# Fitting a nanobody to an acidic ankyrin surface

How does a protein grip a surface crowded with carboxylates? These groups are well solvated, so a binder has to repay the cost of displacing their water while also fitting the uncharged surface between them. That is the problem posed by this ankyrin repeat domain-containing protein from Actinomycetes, and the binder is a nanobody of 121 residues.

Target sequence: MTNTDIDRETLRELADEGNEVALERLADMADAAGDLGELSELLDEGCMHAGFLLTRRAVANGDLRELQQISDAGYDEAGSELNRLLEAPAGGHEGPGSDRLP

Starting nanobody: QVQLQESGGGLEQPGGSLRLSCATSGVNSNFRRIGWYRQAPGKQRELVATFRRSGSIRYADFVEGRFTISRDNAKNTVYLQMNGLRPEDTAVYYCHARFVGKGTFERYDYWGQGTQVTVSS

Folding the sequences together gives this model.
Amino acid sequence: MTNTDIDRETLRELADEGNEVALERLADMADAAGDLGELSELLDEGCMHAGFLLTRRAVANGDLRELQQISDAGYDEAGSELNRLLEAPAGGHEGPGSDRLP
Amino acid sequence: QVQLQESGGGLEQPGGSLRLSCATSGVNSNFRRIGWYRQAPGKQRELVATFRRSGSIRYADFVEGRFTISRDNAKNTVYLQMNGLRPEDTAVYYCHARFVGKGTFERYDYWGQGTQVTVSS
């Protein structure tokens, strides 16, 4: 057996036993496939890497509600990202005169 | 605080059926997993079936449709219906619950004492 030949079902068996690296590998596969549902399932199983991948996507999309949901699942970094965005001045506030609401 | 108590194990013939029960306490709707693992002599503990918080169910591949996990929330009980039993299903079956701590994202696993299932050849 080699690490380069480990298939998805073997990764699943290892992940079911709590293997963190297997969970991370499954999360990378789900991210590559755009399978956000699977990423959310992996996060719920305690995979921090799935939390990182979901958070990165939510930040890139500006999806504050998604950041709250990831934080509610127990991934604190999403909550930190959310708070940072909420505590920063609106994107246009650091320039000359902004007409955006506070 | 969290307590898991299995029952329903026993001796069966190949092709027979058993229903395992897990009485739960301290396990509210905050679990991340709740279900069943098994450990055969000389082998590592392995997943059999589990509910996830999303409501989805994961079965191990070896189950091959023979086992069904279910819950009765009014009785705080999780069940494993085992049909088509085979000698290789011989193992101690453990009820399992997983929680994830807020902040540190630490996983907490709770296990019952186990119930023996023996399938004679």

The structures and binding effects described here all come from computation and should not be taken as laboratory results. Each chain is numbered sequentially, without an antibody numbering scheme.

The target's helices present the acids D16, E41, D44 and E45, with L43, M48 and the loop residues G46 and G74 forming an uncharged patch nearby. The starting nanobody meets the acids mainly with arginines and lays F105 on the patch. Each mutant is made from, and compared with, the best design so far, called the reference.

## The CDR1 and CDR3 loops

What does R33H/G103K, in CDR1 and CDR3, do to binding? It is predicted to weaken it, and the reference stays. Binder R33 forms salt bridges with target D16 and E45, while binder G103 only grazes target G74 and D76. The mutant cannot be placed reliably on the target. Histidine is shorter than arginine and mostly neutral, so it may fail to serve those acids, but the added lysine could also be responsible.

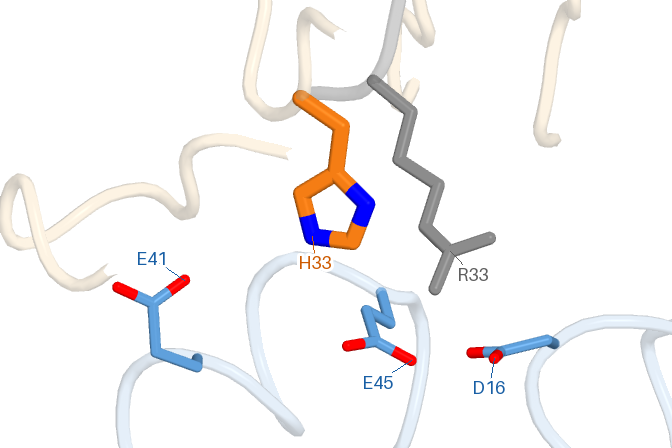
R33H is shown with target D16, E41 and E45; in the close-ups, old side chains are gray, new ones orange and target residues blue. Here and below, any dashes link polar atoms that lie close in one sampled model; only those that persist from model to model count as bonds in the text.

If the reference acquires G101N/F105M in CDR3, which way would binding move? Sharply upward, by prediction, and this mutant becomes the reference. Binder position 101 has no lasting contact in either form. M105 keeps the phenylalanine's packing against target L43, G46, M48 and G74 but gives up C47 and Y75. Binder K102 settles against target G74, and binder R32 stops packing against target A73. Flexible methionine may fit the patch better than a rigid ring, or asparagine may reshape the loop; the pair does not separate these explanations.

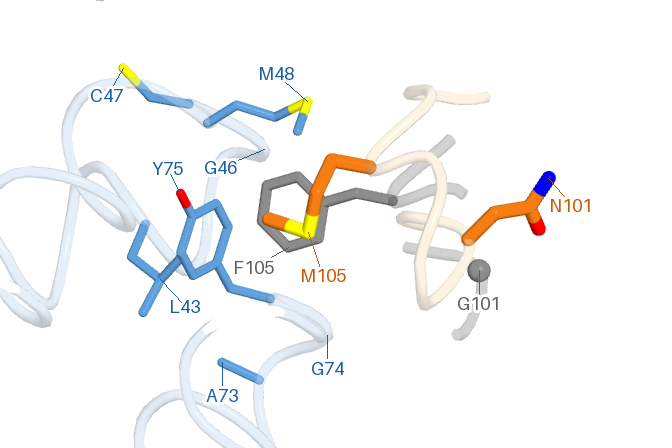
F105M and G101N are shown with target residues including L43, G46, M48 and G74.

## CDR2 and the target's acids

Is binding enhanced by S54E/R58K? No, it is predicted to be greatly diminished. Binder S54 hydrogen-bonds to target E41, whereas E54 brings a negative charge near target D44. Binder R58 lies against target R12 and D16 and forms a salt bridge with D16, but K58 holds no stable contact. Binder R33 also trades target D16 for E41. Repulsion and a loosened hold on D16 could both contribute.

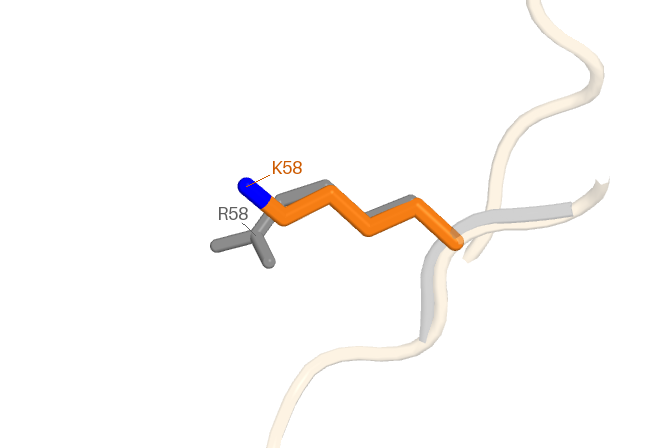
R58K is shown with the old binder laid onto the new pose, with no target residue near enough to draw.

What does S56D do to binding? It lowers the predicted strength. The hydroxyl of binder S56 hydrogen-bonds to target E41. Aspartate normally cannot donate that bond and puts a like charge beside the glutamate, a likely reason for the decline.

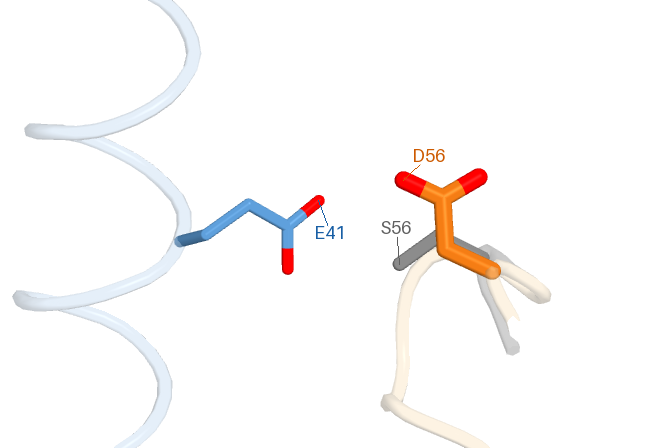
S56D is shown with target E41.

Suppose the reference takes on S54N: where would binding go? Downward, according to the model. N54 loses the serine's hydrogen bond to target E41. Binder S56 loses its own bond to E41, and binder M105 lifts off target L43. Asparagine is neutral and can donate hydrogen bonds, so its size or geometry may be what unsettles the fit.

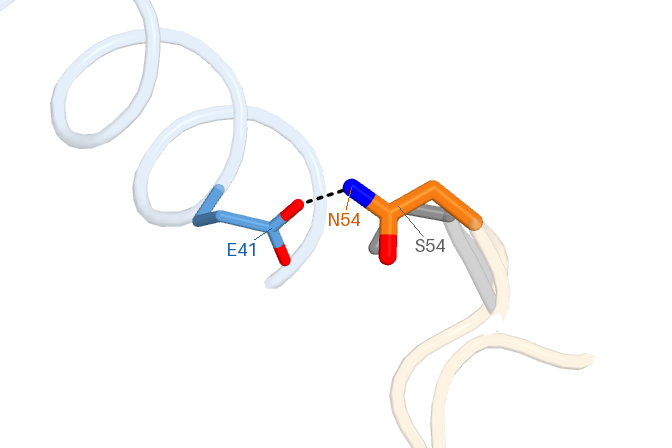
S54N is shown with target E41.

Does R58L enhance binding? No, the prediction is a steep drop. Leucine cannot form the salt bridge to target D16 and merely brushes target R12. The binder's framework residues Y37 and L47 lose their contacts with D16, and binder R107 loses a hydrogen bond to the backbone of target G18. Although R58 sits near the positive R12, its hold on D16 appears to outweigh that repulsion.

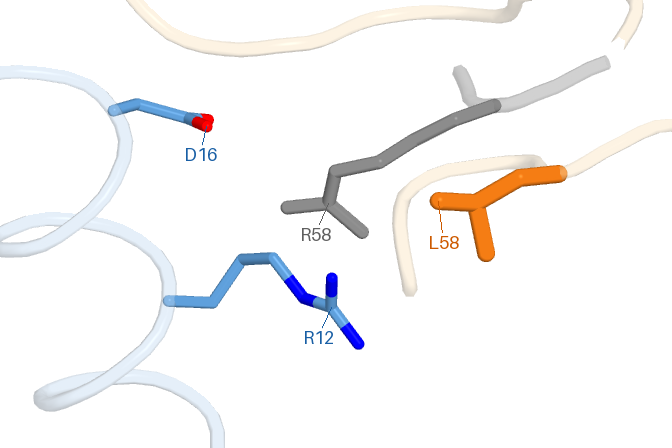
R58L is shown with target R12 and D16.

## Around target E45 and the uncharged patch

What does R98Y, at the base of CDR3, do to binding? It is predicted to weaken it severely. Binder R98 forms a salt bridge with target E45, and with tyrosine the model finds no dependable arrangement of the complex. The substitution both removes a charge and introduces a rigid ring, and this mutant alone cannot show which matters.

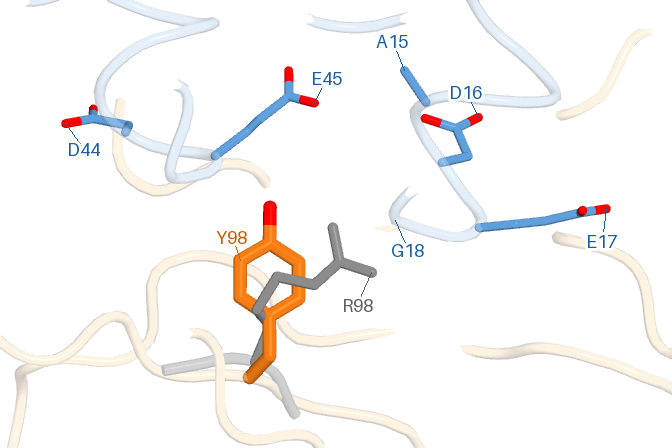
R98Y is shown with target residues including D16, E17, G18 and E45.

If the reference gains R33H/M105Y, which way would binding move? Far downward, the model predicts. Binder R33 pairs with target D16 and E45, and binder M105 covers the uncharged patch. The mutant's position on the target is uncertain, so its contacts cannot be read. Both mutants containing H33 behave this way, which casts suspicion on histidine, but tyrosine's bulk and hydroxyl may also suit the patch poorly.

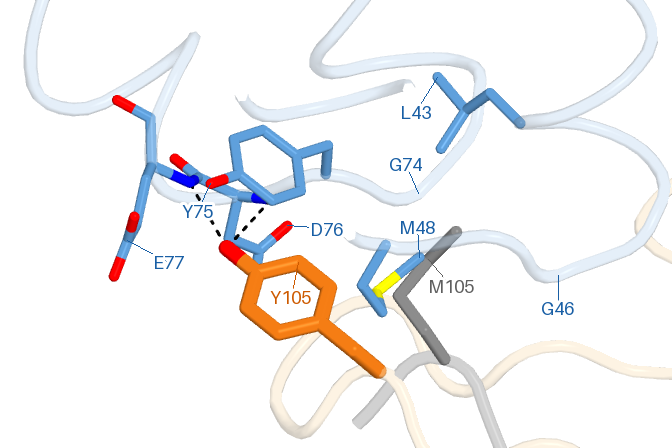
M105Y is shown with target residues including L43, G46, M48 and G74.

Is binding enhanced by R98V? Yes, it is predicted to improve, and this mutant is the new reference. Valine gives up the salt bridge to target E45 and makes no lasting contact itself. Elsewhere, binder R32 gains a salt bridge to target D44, and binder R53 packs against target D44 and A73. Binder R33 and L47 lose contacts with target D16, and binder S54 loses its bond to target E41.

The charge at binder position 98 is therefore dispensable, and tyrosine's problem was more likely its shape. A compact side chain may let the nanobody settle toward target D44.

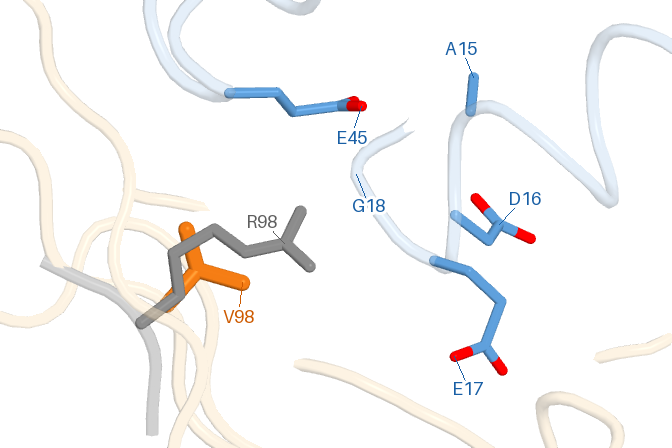
R98V is shown with target residues including D16, E17, G18 and E45.

What does R52P/G103Y, in CDR2 and CDR3, do to binding? Nothing notable: predicted binding holds steady, and the reference is unchanged. Binder P52 still rests against target E41 but lacks the arginine's salt bridge. Y103 loses the hydrogen bond between the glycine's backbone and that of target G74. The nanobody shifts, giving up contacts with target A73, while binder R33 reaches target R12 and binder Y37 engages target E13 and D16. The new contacts may offset the losses.

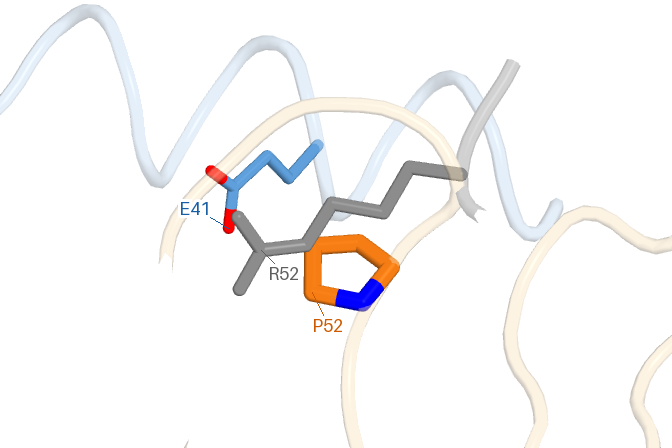
R52P is shown with target E41.

Were the reference to acquire R107L in CDR3, where would binding go? Steeply downward, by prediction. Binder R107 hydrogen-bonds to the backbone of target D16 and E45 and lies against target G18. With leucine, no trustworthy binding mode emerges. Arginine can donate to well-separated carbonyls, whereas leucine's side chain has no donors, so the substitution probably removes a tie between two parts of the site.

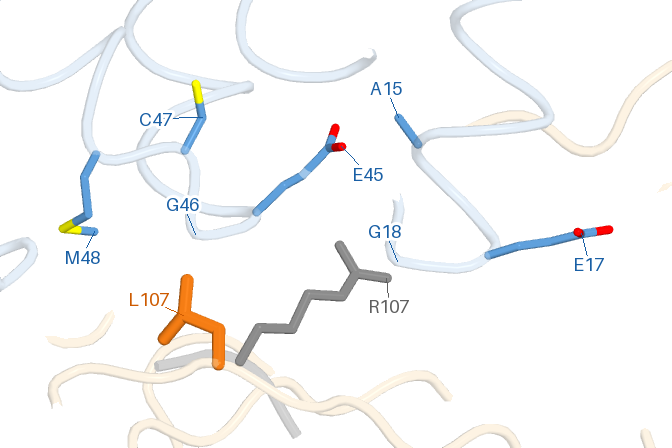
R107L is shown with target residues including G18, E45 and G46.

Does V100G/M105R, in CDR3, enhance binding? No, the model has it falling a long way. Binder V100 packs against target G46, a contact that glycine loses. R105 keeps target M48 and finds a salt bridge with target E20, but leaves L43, G46 and G74. The nanobody shifts, and binder R32 exchanges its bonds to target D44 and A73 for contacts with E45. The new charge pair apparently cannot repay the lost packing, though the blame cannot be divided between the substitutions.

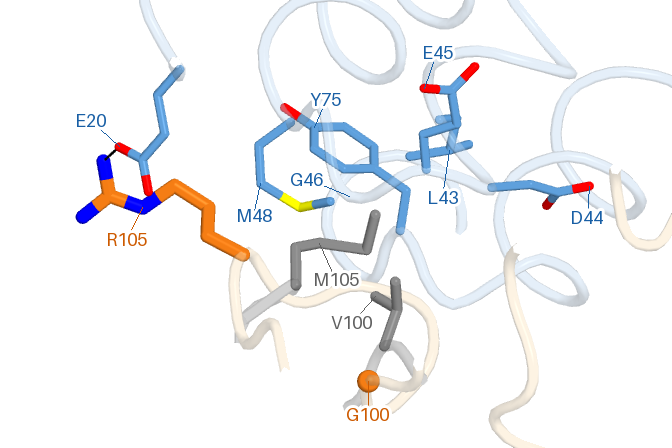
M105R and V100G are shown with target residues including E20, L43, G46 and M48.

## The acidic ridge and the rim of the site

What does R53K, in CDR2, do to binding? It weakens predicted binding greatly. Binder R53 packs against target D44 and A73 and forms a salt bridge with D44. Lysine keeps only the packing against D44, and binder R32 loses its salt bridge to that residue too. The charge is unchanged, so arginine's reach and its flat, multiply donating guanidinium group seem to be what count.

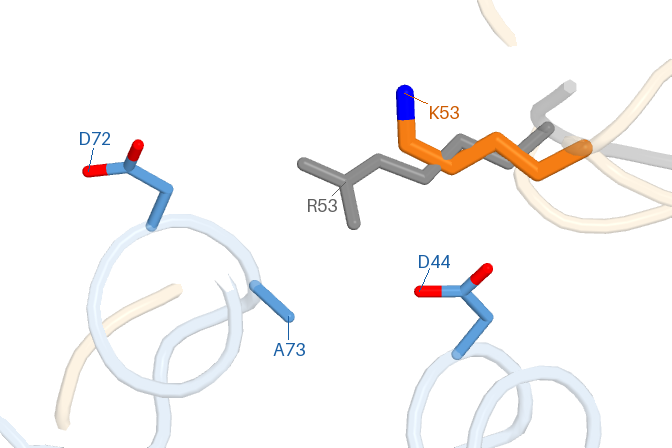
R53K is shown with target D44, D72 and A73.

If the reference acquires F31L/R52K, in CDR1 and CDR2, which way would binding move? Upward, the model predicts, and this mutant becomes the reference. Binder position 31 has no stable target contact before or after. K52 keeps the arginine's packing and salt bridge with target E41, and binder Y37 gains packing against target D16. These small changes hardly explain the gain, and neither substitution can be credited alone.

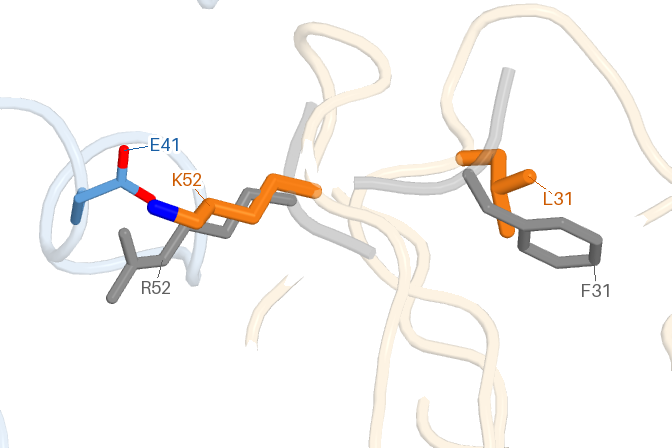
R52K and F31L are shown with target E41.

Is binding enhanced by R53E? No, it is predicted to be much diminished. Binder R53 pairs with target D44 and rests against A73, and with glutamate the nanobody has no well-defined placement. Reversing the charge would set one carboxylate against another. Together with R53K, this suggests that the position needs both positive charge and arginine's geometry.

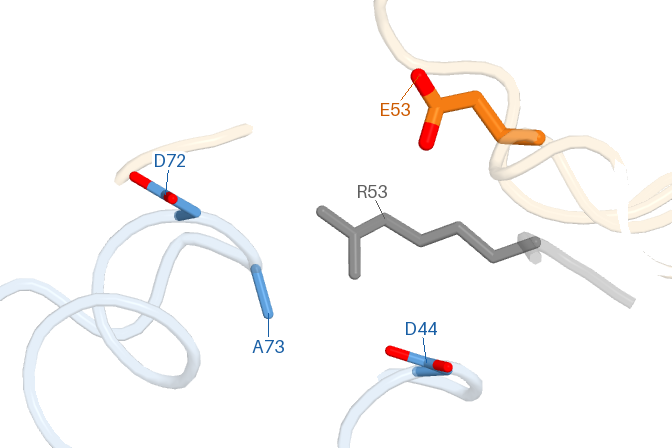
R53E is shown with target D44, D72 and A73.

What does D109V, in CDR3, do to binding? It causes a large predicted loss. Binder D109 only skims target D16 and E17, and valine likewise skims D16 and G18. Yet the nanobody shifts: binder R32 and R53 lose contacts with target A73, and binder R33 loses its salt bridge to target E41 and approaches the positive target R12. Position 109's own contacts do not explain this; the aspartate may help hold CDR3 in shape.

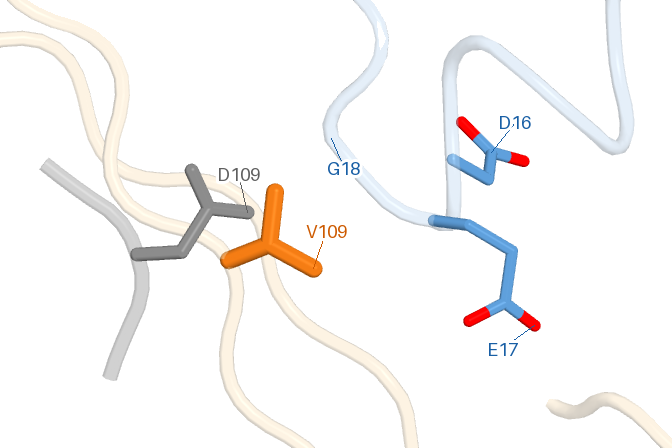
D109V is shown with target D16, E17 and G18.

Suppose the reference takes on K52R/K102T, in CDR2 and CDR3: where would binding go? Downward, by prediction, so the reference stays. Binder R52 makes the same contacts with target E41 as lysine. Binder T102 still rests against target G74 but loses the lysine's hydrogen bond to the backbone of target D72. Threonine's short reach is a plausible cause, though restoring arginine may also contribute.

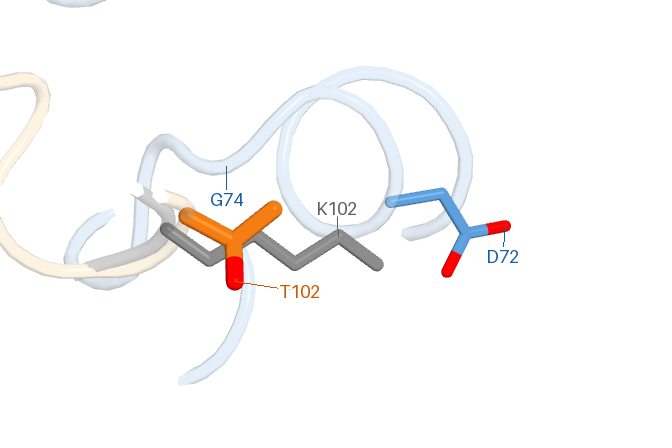
K102T is shown with target D72 and G74.

## What the target wants from a binder

The best design carries F31L/R52K/R98V/G101N/F105M. It is predicted to bind far better than the starting nanobody, and its interface is modelled with confidence.

Final nanobody: QVQLQESGGGLEQPGGSLRLSCATSGVNSNLRRIGWYRQAPGKQRELVATFKRSGSIRYADFVEGRFTISRDNAKNTVYLQMNGLRPEDTAVYYCHAVFVNKGTMERYDYWGQGTQVTVSS

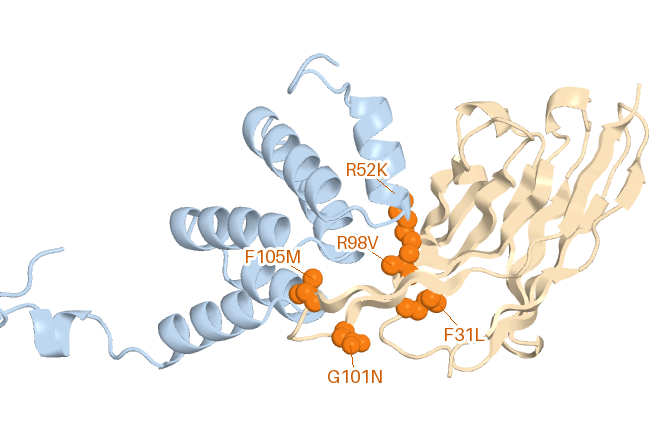
The final complex is shown with the target in pale blue, the binder in pale orange and the side chains that differ from the start as orange spheres.

The predictions favor positive side chains matched to particular acids: binder R53 and R32 at target D44, R58 at D16, and R33 at E41 and E45. Binder R107 supplies donors to the target backbone. Single substitutions give the clearest support for arginine at 53, 58 and 107, while lysine serves at 52.

On the uncharged patch, the favored design uses the nonpolar binder residues V100 and M105, with G103 and K102 engaging the backbone of target G74 and D72. The predictions also favor compact valine at binder position 98, serines at 54 and 56, and aspartate at 109 despite its slight contact.

They argue against acidic side chains at binder positions 53 and 56, asparagine at 54, tyrosine at 98, and leucine at 58 or 107. Histidine at 33, glutamate at 54, glycine at 100 and arginine or tyrosine at 105 are suspect, but appear only in paired substitutions. Even on this acidic target, a positive charge is favored only where its side chain fits.